Client: The site I care about has a glutamine in a helix, beside an arginine, with a valine-rich patch nearby. The target is large ribosomal subunit protein uL22 from Verrucomicrobiota: MQTFAIMKNVPMSPQKMREVVRQIQGLPALQAQAVLKVVSRKSARFVAKTLDSAIANAEHNNKVKPETLLVKEAVAGAAASLRRFTPKARGSAGPIIKRRCHIKITVSDEMN

My starting nanobody is: EVQLVESGGGLVQAGGSLRLSCVASGIILEGRILAWYRQPPGNERDWVATIYDEKTVYADSVKGRFTVSRDNAKNTLYLQMNSLEPEDTATYYCWDNELRIWGQGTLVTVSS

Predicted structure:
């Protein structure tokens, strides 16, 4: 069985987020939580929250004990938040563009 | 070829102490996410502790009794185990998160 959680529009670049999610790919879910606790980056907090949600979804929907779960997939993708045009009247005080990402974490009691 | 070699296990009385070592060859341990796991006889592998740079996280069952440290000059990871109890009996493994490798393990037996 597989269950997932998504966190959308996280205020972190997809590149920075990918550095964190790759560290938990394929680990037992509880051990993934431990990895995320030792990483001091803000991105690890977002990933940890998403992982906690995926674990909770598995417990709620399928009555699966967290101890049996593996992180089958942990990915981060770009979210749409880029400004795509330059103001016609000189952008002398243009807005700050901040990249965003989506996080998807899938947990499973099987590694298929 | 990368290898992790655990040592320091043995038979100890309840309340005693042991220090386990994990010597690495083929990689440098500094700057890596590293962990200790244990497998009690006839049971699944359990997470014990994780270290990254100066930050450590411990399983509740060992918190306050076990300490992880790393000697970068000797390329060695340590697990200091104090106040040992029979439930700590297990084969202990050192783990590198990037390469996803274990050592062969070292057996710790704690007698009553």
């Amino acid at each position: 069985m597989q269950t997932f959680a998504i966190m959308k529009n996280v205020p972190m670049s997809p590149q920075k987020m990918r550095e964190v999610v790759r560290q938990i790919q394929g680990l037992p879910a509880l051990q993934a939580q431990a990895v995320l606790k030792v990483v001091s980056r803000k991105s690890a907090r977002f990933v940890a929250k998403t992982l906690d949600s995926a674990i909770a979804n598995a417990e709620h929907n399928n009555k699966v004990k967290p101890e049996t779960l593996l992180v089958k997939e942990a990915v981060a993708g770009a979210a749409a938040s880029l400004r795509r045009f330059t103001p016609k009247a000189r952008g002398s005080a243009g807005p700050i563009i901040k990249r965003r990402c989506h996080i998807k974490i899938t947990v499973s009691d099987e590694m298929n | 070829e990368v290898q992790l070699v655990e040592s320091g296990g043995g038979l100890v009385q309840a309340g005693g102490s042991l220090r386990l070592s994990c010597v690495a060859s083929g990689i440098i341990l500094e700057g890596r996410i590293l962990a200790w796991y244990r497998q009690p006889p006839g049971n699944e592998r359990d997470w014990v502790a994780t270290i990254y740079d100066e930050k450590t996280v411990y399983a509740d069952s060992v918190k306050g009794r076990f300490t992880v440290s790393r000697d970068n000059a000797k390329n060695t990871l340590y697990l200091q185990m104090n106040s040992l109890e029979p439930e700590d009996t297990a084969t202990y493994y050192c783990w590198d998160n990037e390469l996803r490798i274990w050592g062969q393990g070292t057996l710790v037996t704690v007698s009553s």

Consultant: That is target Gln23, numbering each chain sequentially rather than by an antibody scheme. All the structures and binding outcomes here come from a prediction model, not from measurement.

Client: Is the nanobody pair Ile33Val and Asn97Leu neutral for binding?

Consultant: No, it is predicted to be highly detrimental. Ile33 in CDR1 rests against target Gln23 and Val35, while Asn97 in CDR3 hydrogen-bonds to Gln23, including its backbone. Valine is shorter and leucine's side chain cannot hydrogen-bond, so either could be responsible. The variant has no reliable placement on the target.

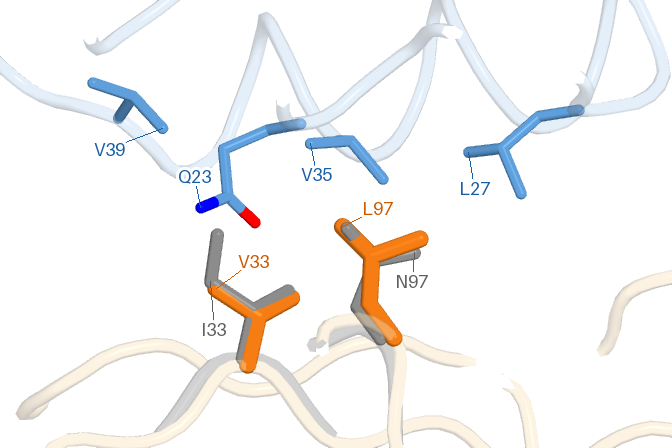
Asn97Leu and Ile33Val, laid onto the earlier pose near target Gln23 and Val35, with old side chains gray, new ones orange and target residues blue. Here and below, any dashes link polar atoms that lie close in one sampled model; the text counts only contacts that most of the models share.

Client: Should Tyr52Ile go into the affinity-maturation round?

Consultant: No, it seems to undermine predicted binding severely. Tyr52 in CDR2 lies against target Val38 and Val39. A short, branched side chain may suit that spot poorly, though the new contacts are too uncertain to read.

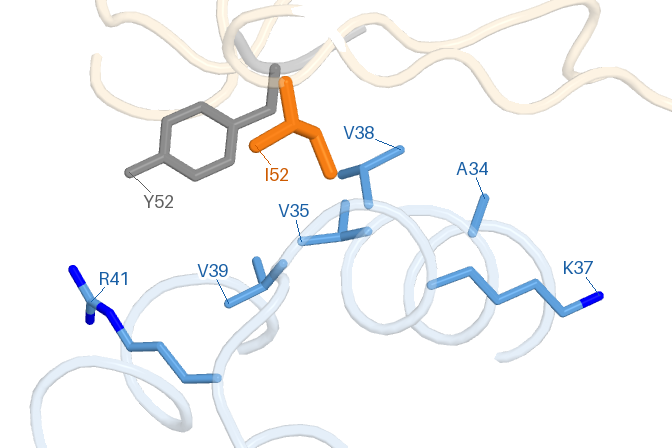
Tyr52Ile, laid onto the earlier pose near target Val38 and Val39.

Client: I'm planning Val57Thr with Asn97Phe. What happens to binding?

Consultant: Predicted binding drops sharply, leaving no dependable pose. Val57 in CDR2 meets target Lys37 and Val38. Threonine puts a hydroxyl into that contact, while phenylalanine gives up Asn97's hydrogen bonds. This variant cannot separate the two effects.

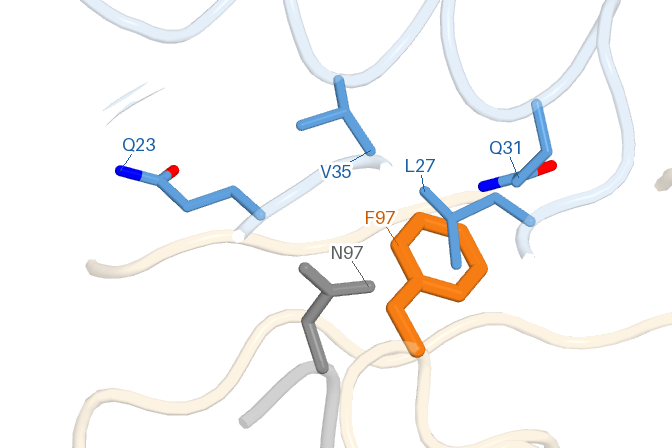
Asn97Phe near target Gln23, Leu27 and Val35.

Client: Does Thr56Arg with Trp95Tyr help or hurt?

Consultant: It hurts the prediction badly, and the arrangement becomes uncertain. Thr56 in CDR2 only grazes target Val38, as Trp95 in CDR3 does target Leu27. Such faint contacts don't explain so large a loss.

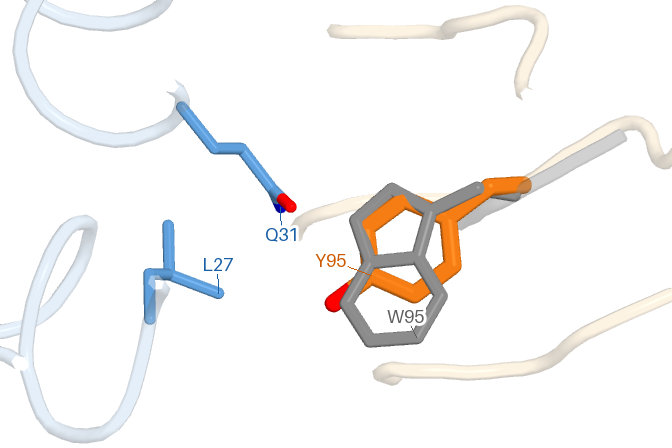
Trp95Tyr near target Leu27 and Gln31.

Client: Does Ile33Leu strengthen or weaken the complex?

Consultant: It greatly weakens the modelled complex, which has no trustworthy pose. Leucine is similarly hydrophobic but branches farther from the backbone, so the fit against target Gln23 and Val35 probably depends on shape.

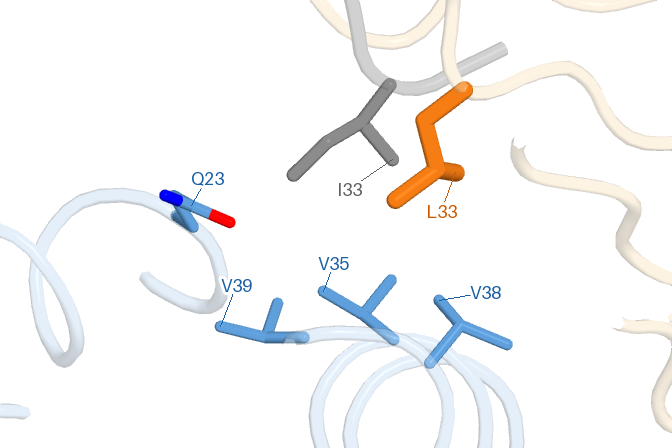
Ile33Leu near target Gln23 and Val35.

Client: Tell me whether Arg100Thr gains or loses affinity.

Consultant: It loses a great deal of predicted affinity. Arg100 in CDR3 hydrogen-bonds to the backbone of target Arg22, Gln23 and Gln25 and leans on Leu27. Threonine is presumably too short to do that, and no clear binding mode emerges.

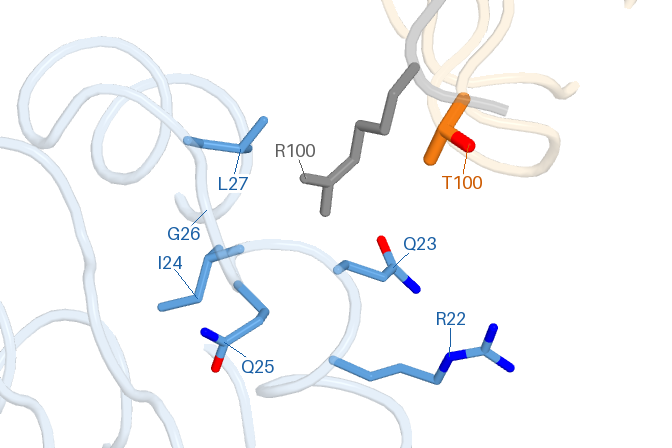
Arg100Thr near target Arg22, Gln23, Gln25 and Leu27.

Client: Are Ile33Asn and Lys55Phe neutral together?

Consultant: No, they are computed to be very damaging, with no credible docking. Asparagine makes Ile33's hydrophobic contact polar, and phenylalanine puts a rigid ring where flexible Lys55 in CDR2 meets target Val38. Either might cause the loss.

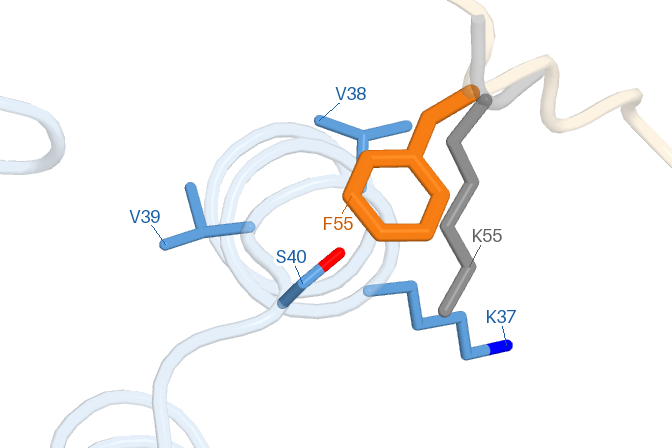
Lys55Phe, laid onto the earlier pose near target Val38.

Client: Should I include Thr50Ser with Asn97Asp?

Consultant: No, expected binding suffers heavily and the pose is unresolved. Thr50 in CDR2 touches target Val38, and serine lacks its methyl group. Aspartate keeps Asn97's shape but cannot donate a side-chain hydrogen bond to target Gln23. Both are plausible causes.

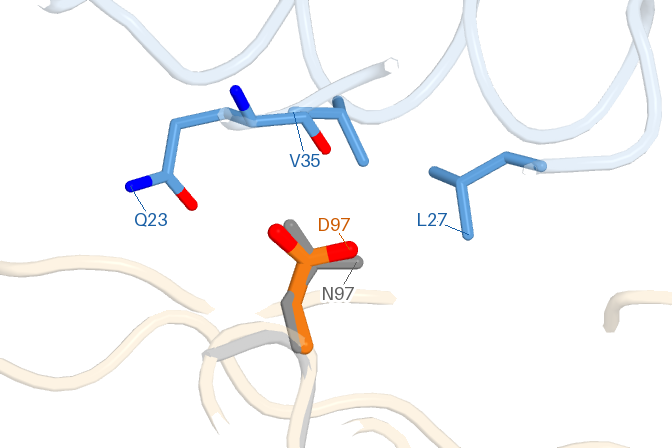
Asn97Asp, laid onto the earlier pose near target Gln23.

Client: What happens if I introduce Val57Phe?

Consultant: Predicted binding decreases, though less drastically. The ring may be too bulky for valine's place against target Lys37 and Val38, but the placement is too doubtful to confirm that.

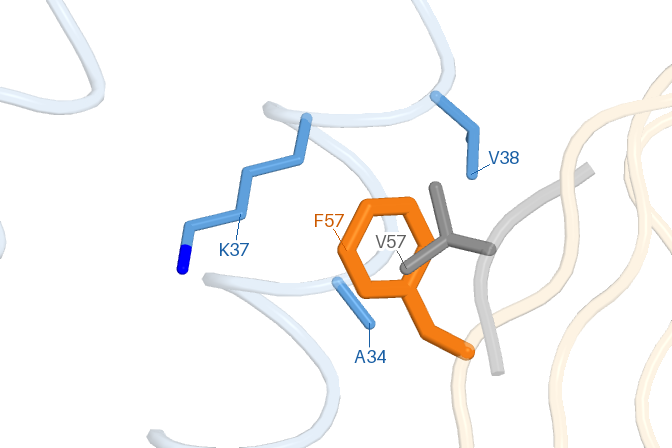
Val57Phe near target Ala34, Lys37 and Val38.

Client: Does Thr50Ile help or hurt?

Consultant: It helps in the prediction. Threonine reaches only target Val38, whereas isoleucine contacts Ala34, Val35 and Val38. Trading a hydroxyl for more hydrocarbon apparently suits this nonpolar helix face. This becomes the best design so far, replacing the start as the base for substitutions.

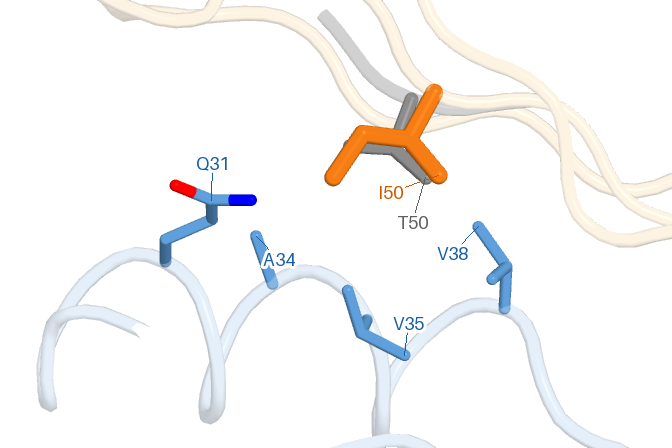
Thr50Ile near target Ala34, Val35 and Val38.

Client: On that background, does Asn97Phe alone strengthen or weaken the complex?

Consultant: It weakens the predicted complex drastically, and no firm pose survives. This time the substitution is isolated. The ring cannot reproduce asparagine's hydrogen bonds to target Gln23, which likely matters, and its bulk may add to the cost.

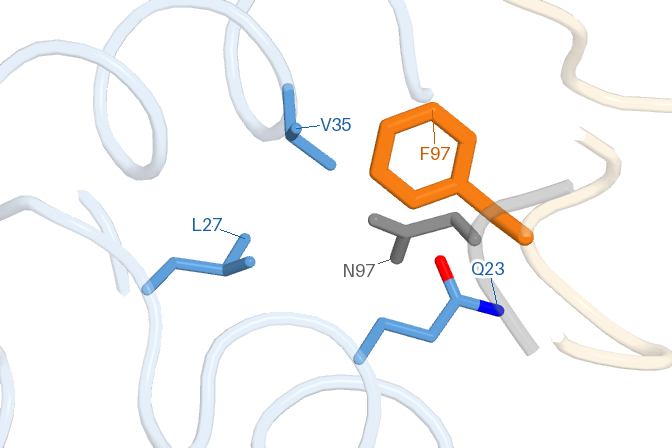
Asn97Phe near target Gln23, Leu27 and Val35.

Client: Does the Tyr52Lys variant gain or lose affinity?

Consultant: It gains predicted affinity and becomes the best design so far. Lysine keeps the contact with target Val38 but drops Val39, and the nanobody's framework Tyr37 loses its contact with target Gln31. Those losses don't explain a gain. A long, flexible chain may fit where isoleucine's branched one does not, although isoleucine is judged on a different background.

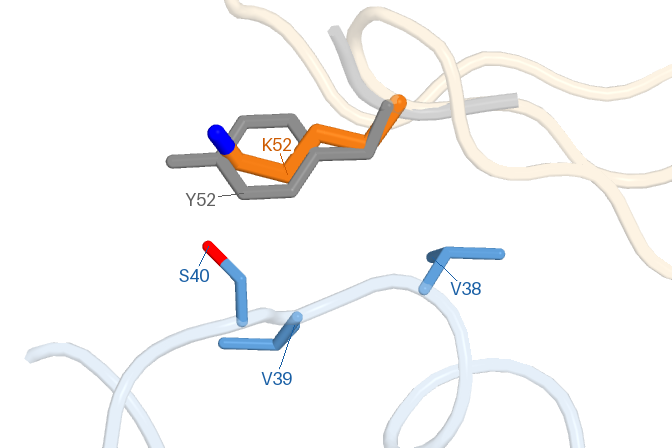
Tyr52Lys near target Val38, Val39 and Ser40.

Client: Is Glu54Asp a neutral change?

Consultant: Yes, it is predicted to be about neutral. Neither acid at this CDR2 position contacts the target consistently. Nanobody Lys52 picks up target Val39, without evident benefit, so Glu54 stays.

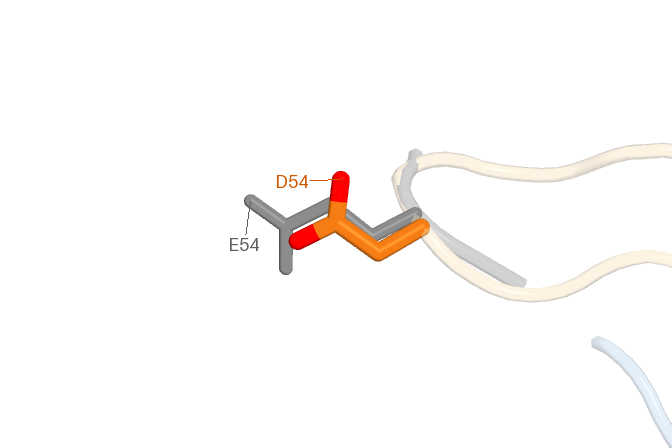
Glu54Asp, with no target residue close enough to draw.

Client: Should the nanobody substitutions Ala35Gly and Thr56Ala go in?

Consultant: Yes, together they seem to boost predicted binding, giving a new best design so far. Position 35 in CDR1 has no lasting target contact either way, and Ala56 skims target Val38 just as threonine does. The contacts leave the gain unexplained, and neither substitution can be credited alone.

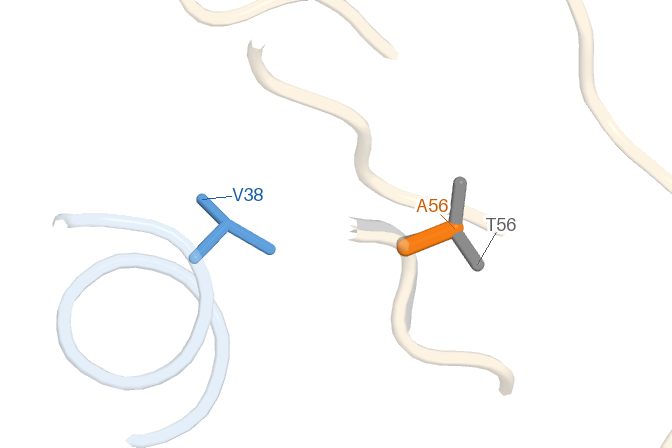
Thr56Ala near target Val38.

Client: Suppose I add Ile33Thr. What happens to binding?

Consultant: Computed binding decreases. Threonine forms a hydrogen bond to target Gln23 but gives up isoleucine's close fit against Gln23 and Val35. The new bond apparently doesn't repay that loss, so Ile33 stays.

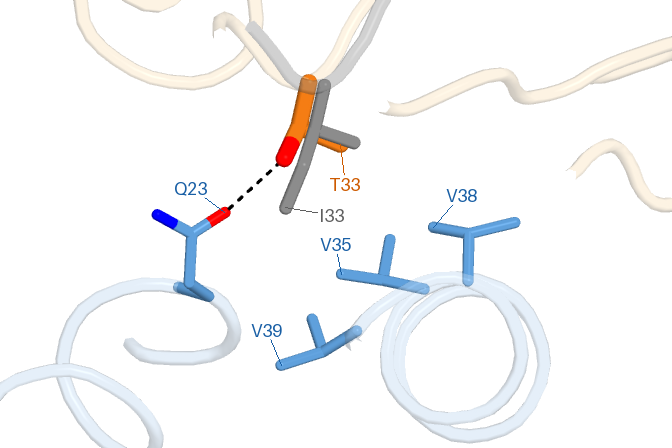
Ile33Thr near target Gln23 and Val35.

Client: Does Arg100Phe help or hurt?

Consultant: It hurts predicted binding greatly. Phenylalanine still lies against target Leu27, but arginine's hydrogen bonds to the backbone of Gln23 and Gln25 disappear. Together with the threonine result, that suggests the position needs both reach and hydrogen-bond donors.

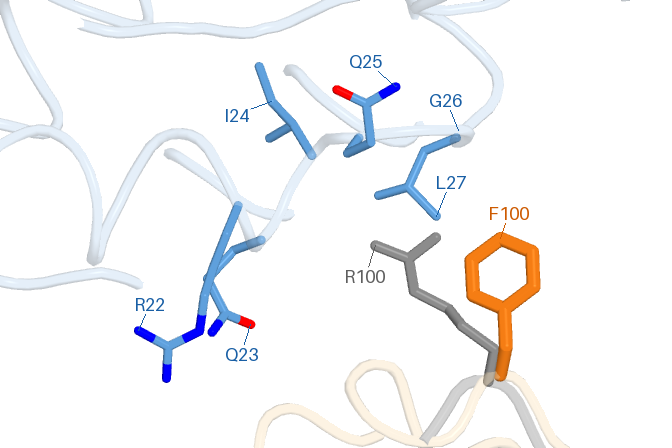
Arg100Phe near target Gln23, Gln25 and Leu27.

Client: Which design comes out best overall?

Consultant: The one carrying Ala35Gly, Thr50Ile, Tyr52Lys and Thr56Ala, which is predicted to be far better than the start and has a confidently modelled interface. Its sequence is: EVQLVESGGGLVQAGGSLRLSCVASGIILEGRILGWYRQPPGNERDWVAIIKDEKAVYADSVKGRFTVSRDNAKNTLYLQMNSLEPEDTATYYCWDNELRIWGQGTLVTVSS

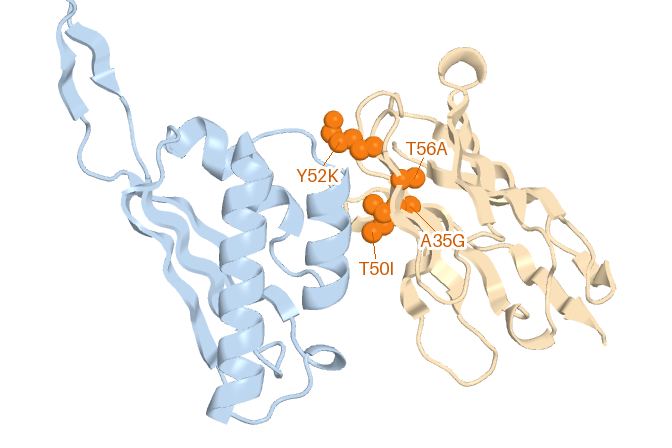
The whole final complex, with the target pale blue, the nanobody pale orange and side chains that differ from the start as orange spheres.

Client: So what does this target want from a binder?

Consultant: The predictions favor polar anchors around target Gln23 and fitted hydrophobic contacts along the neighboring helix. In CDR3, Asn97 hydrogen-bonds to Gln23, and Arg100 reaches the backbone of Gln23 and Gln25 while covering Leu27. Glu98 forms a salt bridge with target Arg22, though no variant tests it.

For the patch of target Ala34, Val35, Val38 and Val39, they favor isoleucine at nanobody positions 33 and 50, valine over phenylalanine at 57, and lysine at 52, which touches both Val38 and Val39 in the final model. Lys55 also meets Val38, and framework Tyr37 and Trp47 cover target Gln31, with Tyr37 adding a hydrogen bond. Small residues at nanobody positions 35 and 56 are supported only as a pair.

They argue against removing the hydrogen-bond donors at 97 or 100, reshaping Ile33 or making it polar, and putting isoleucine at 52 or a bulky ring at 57.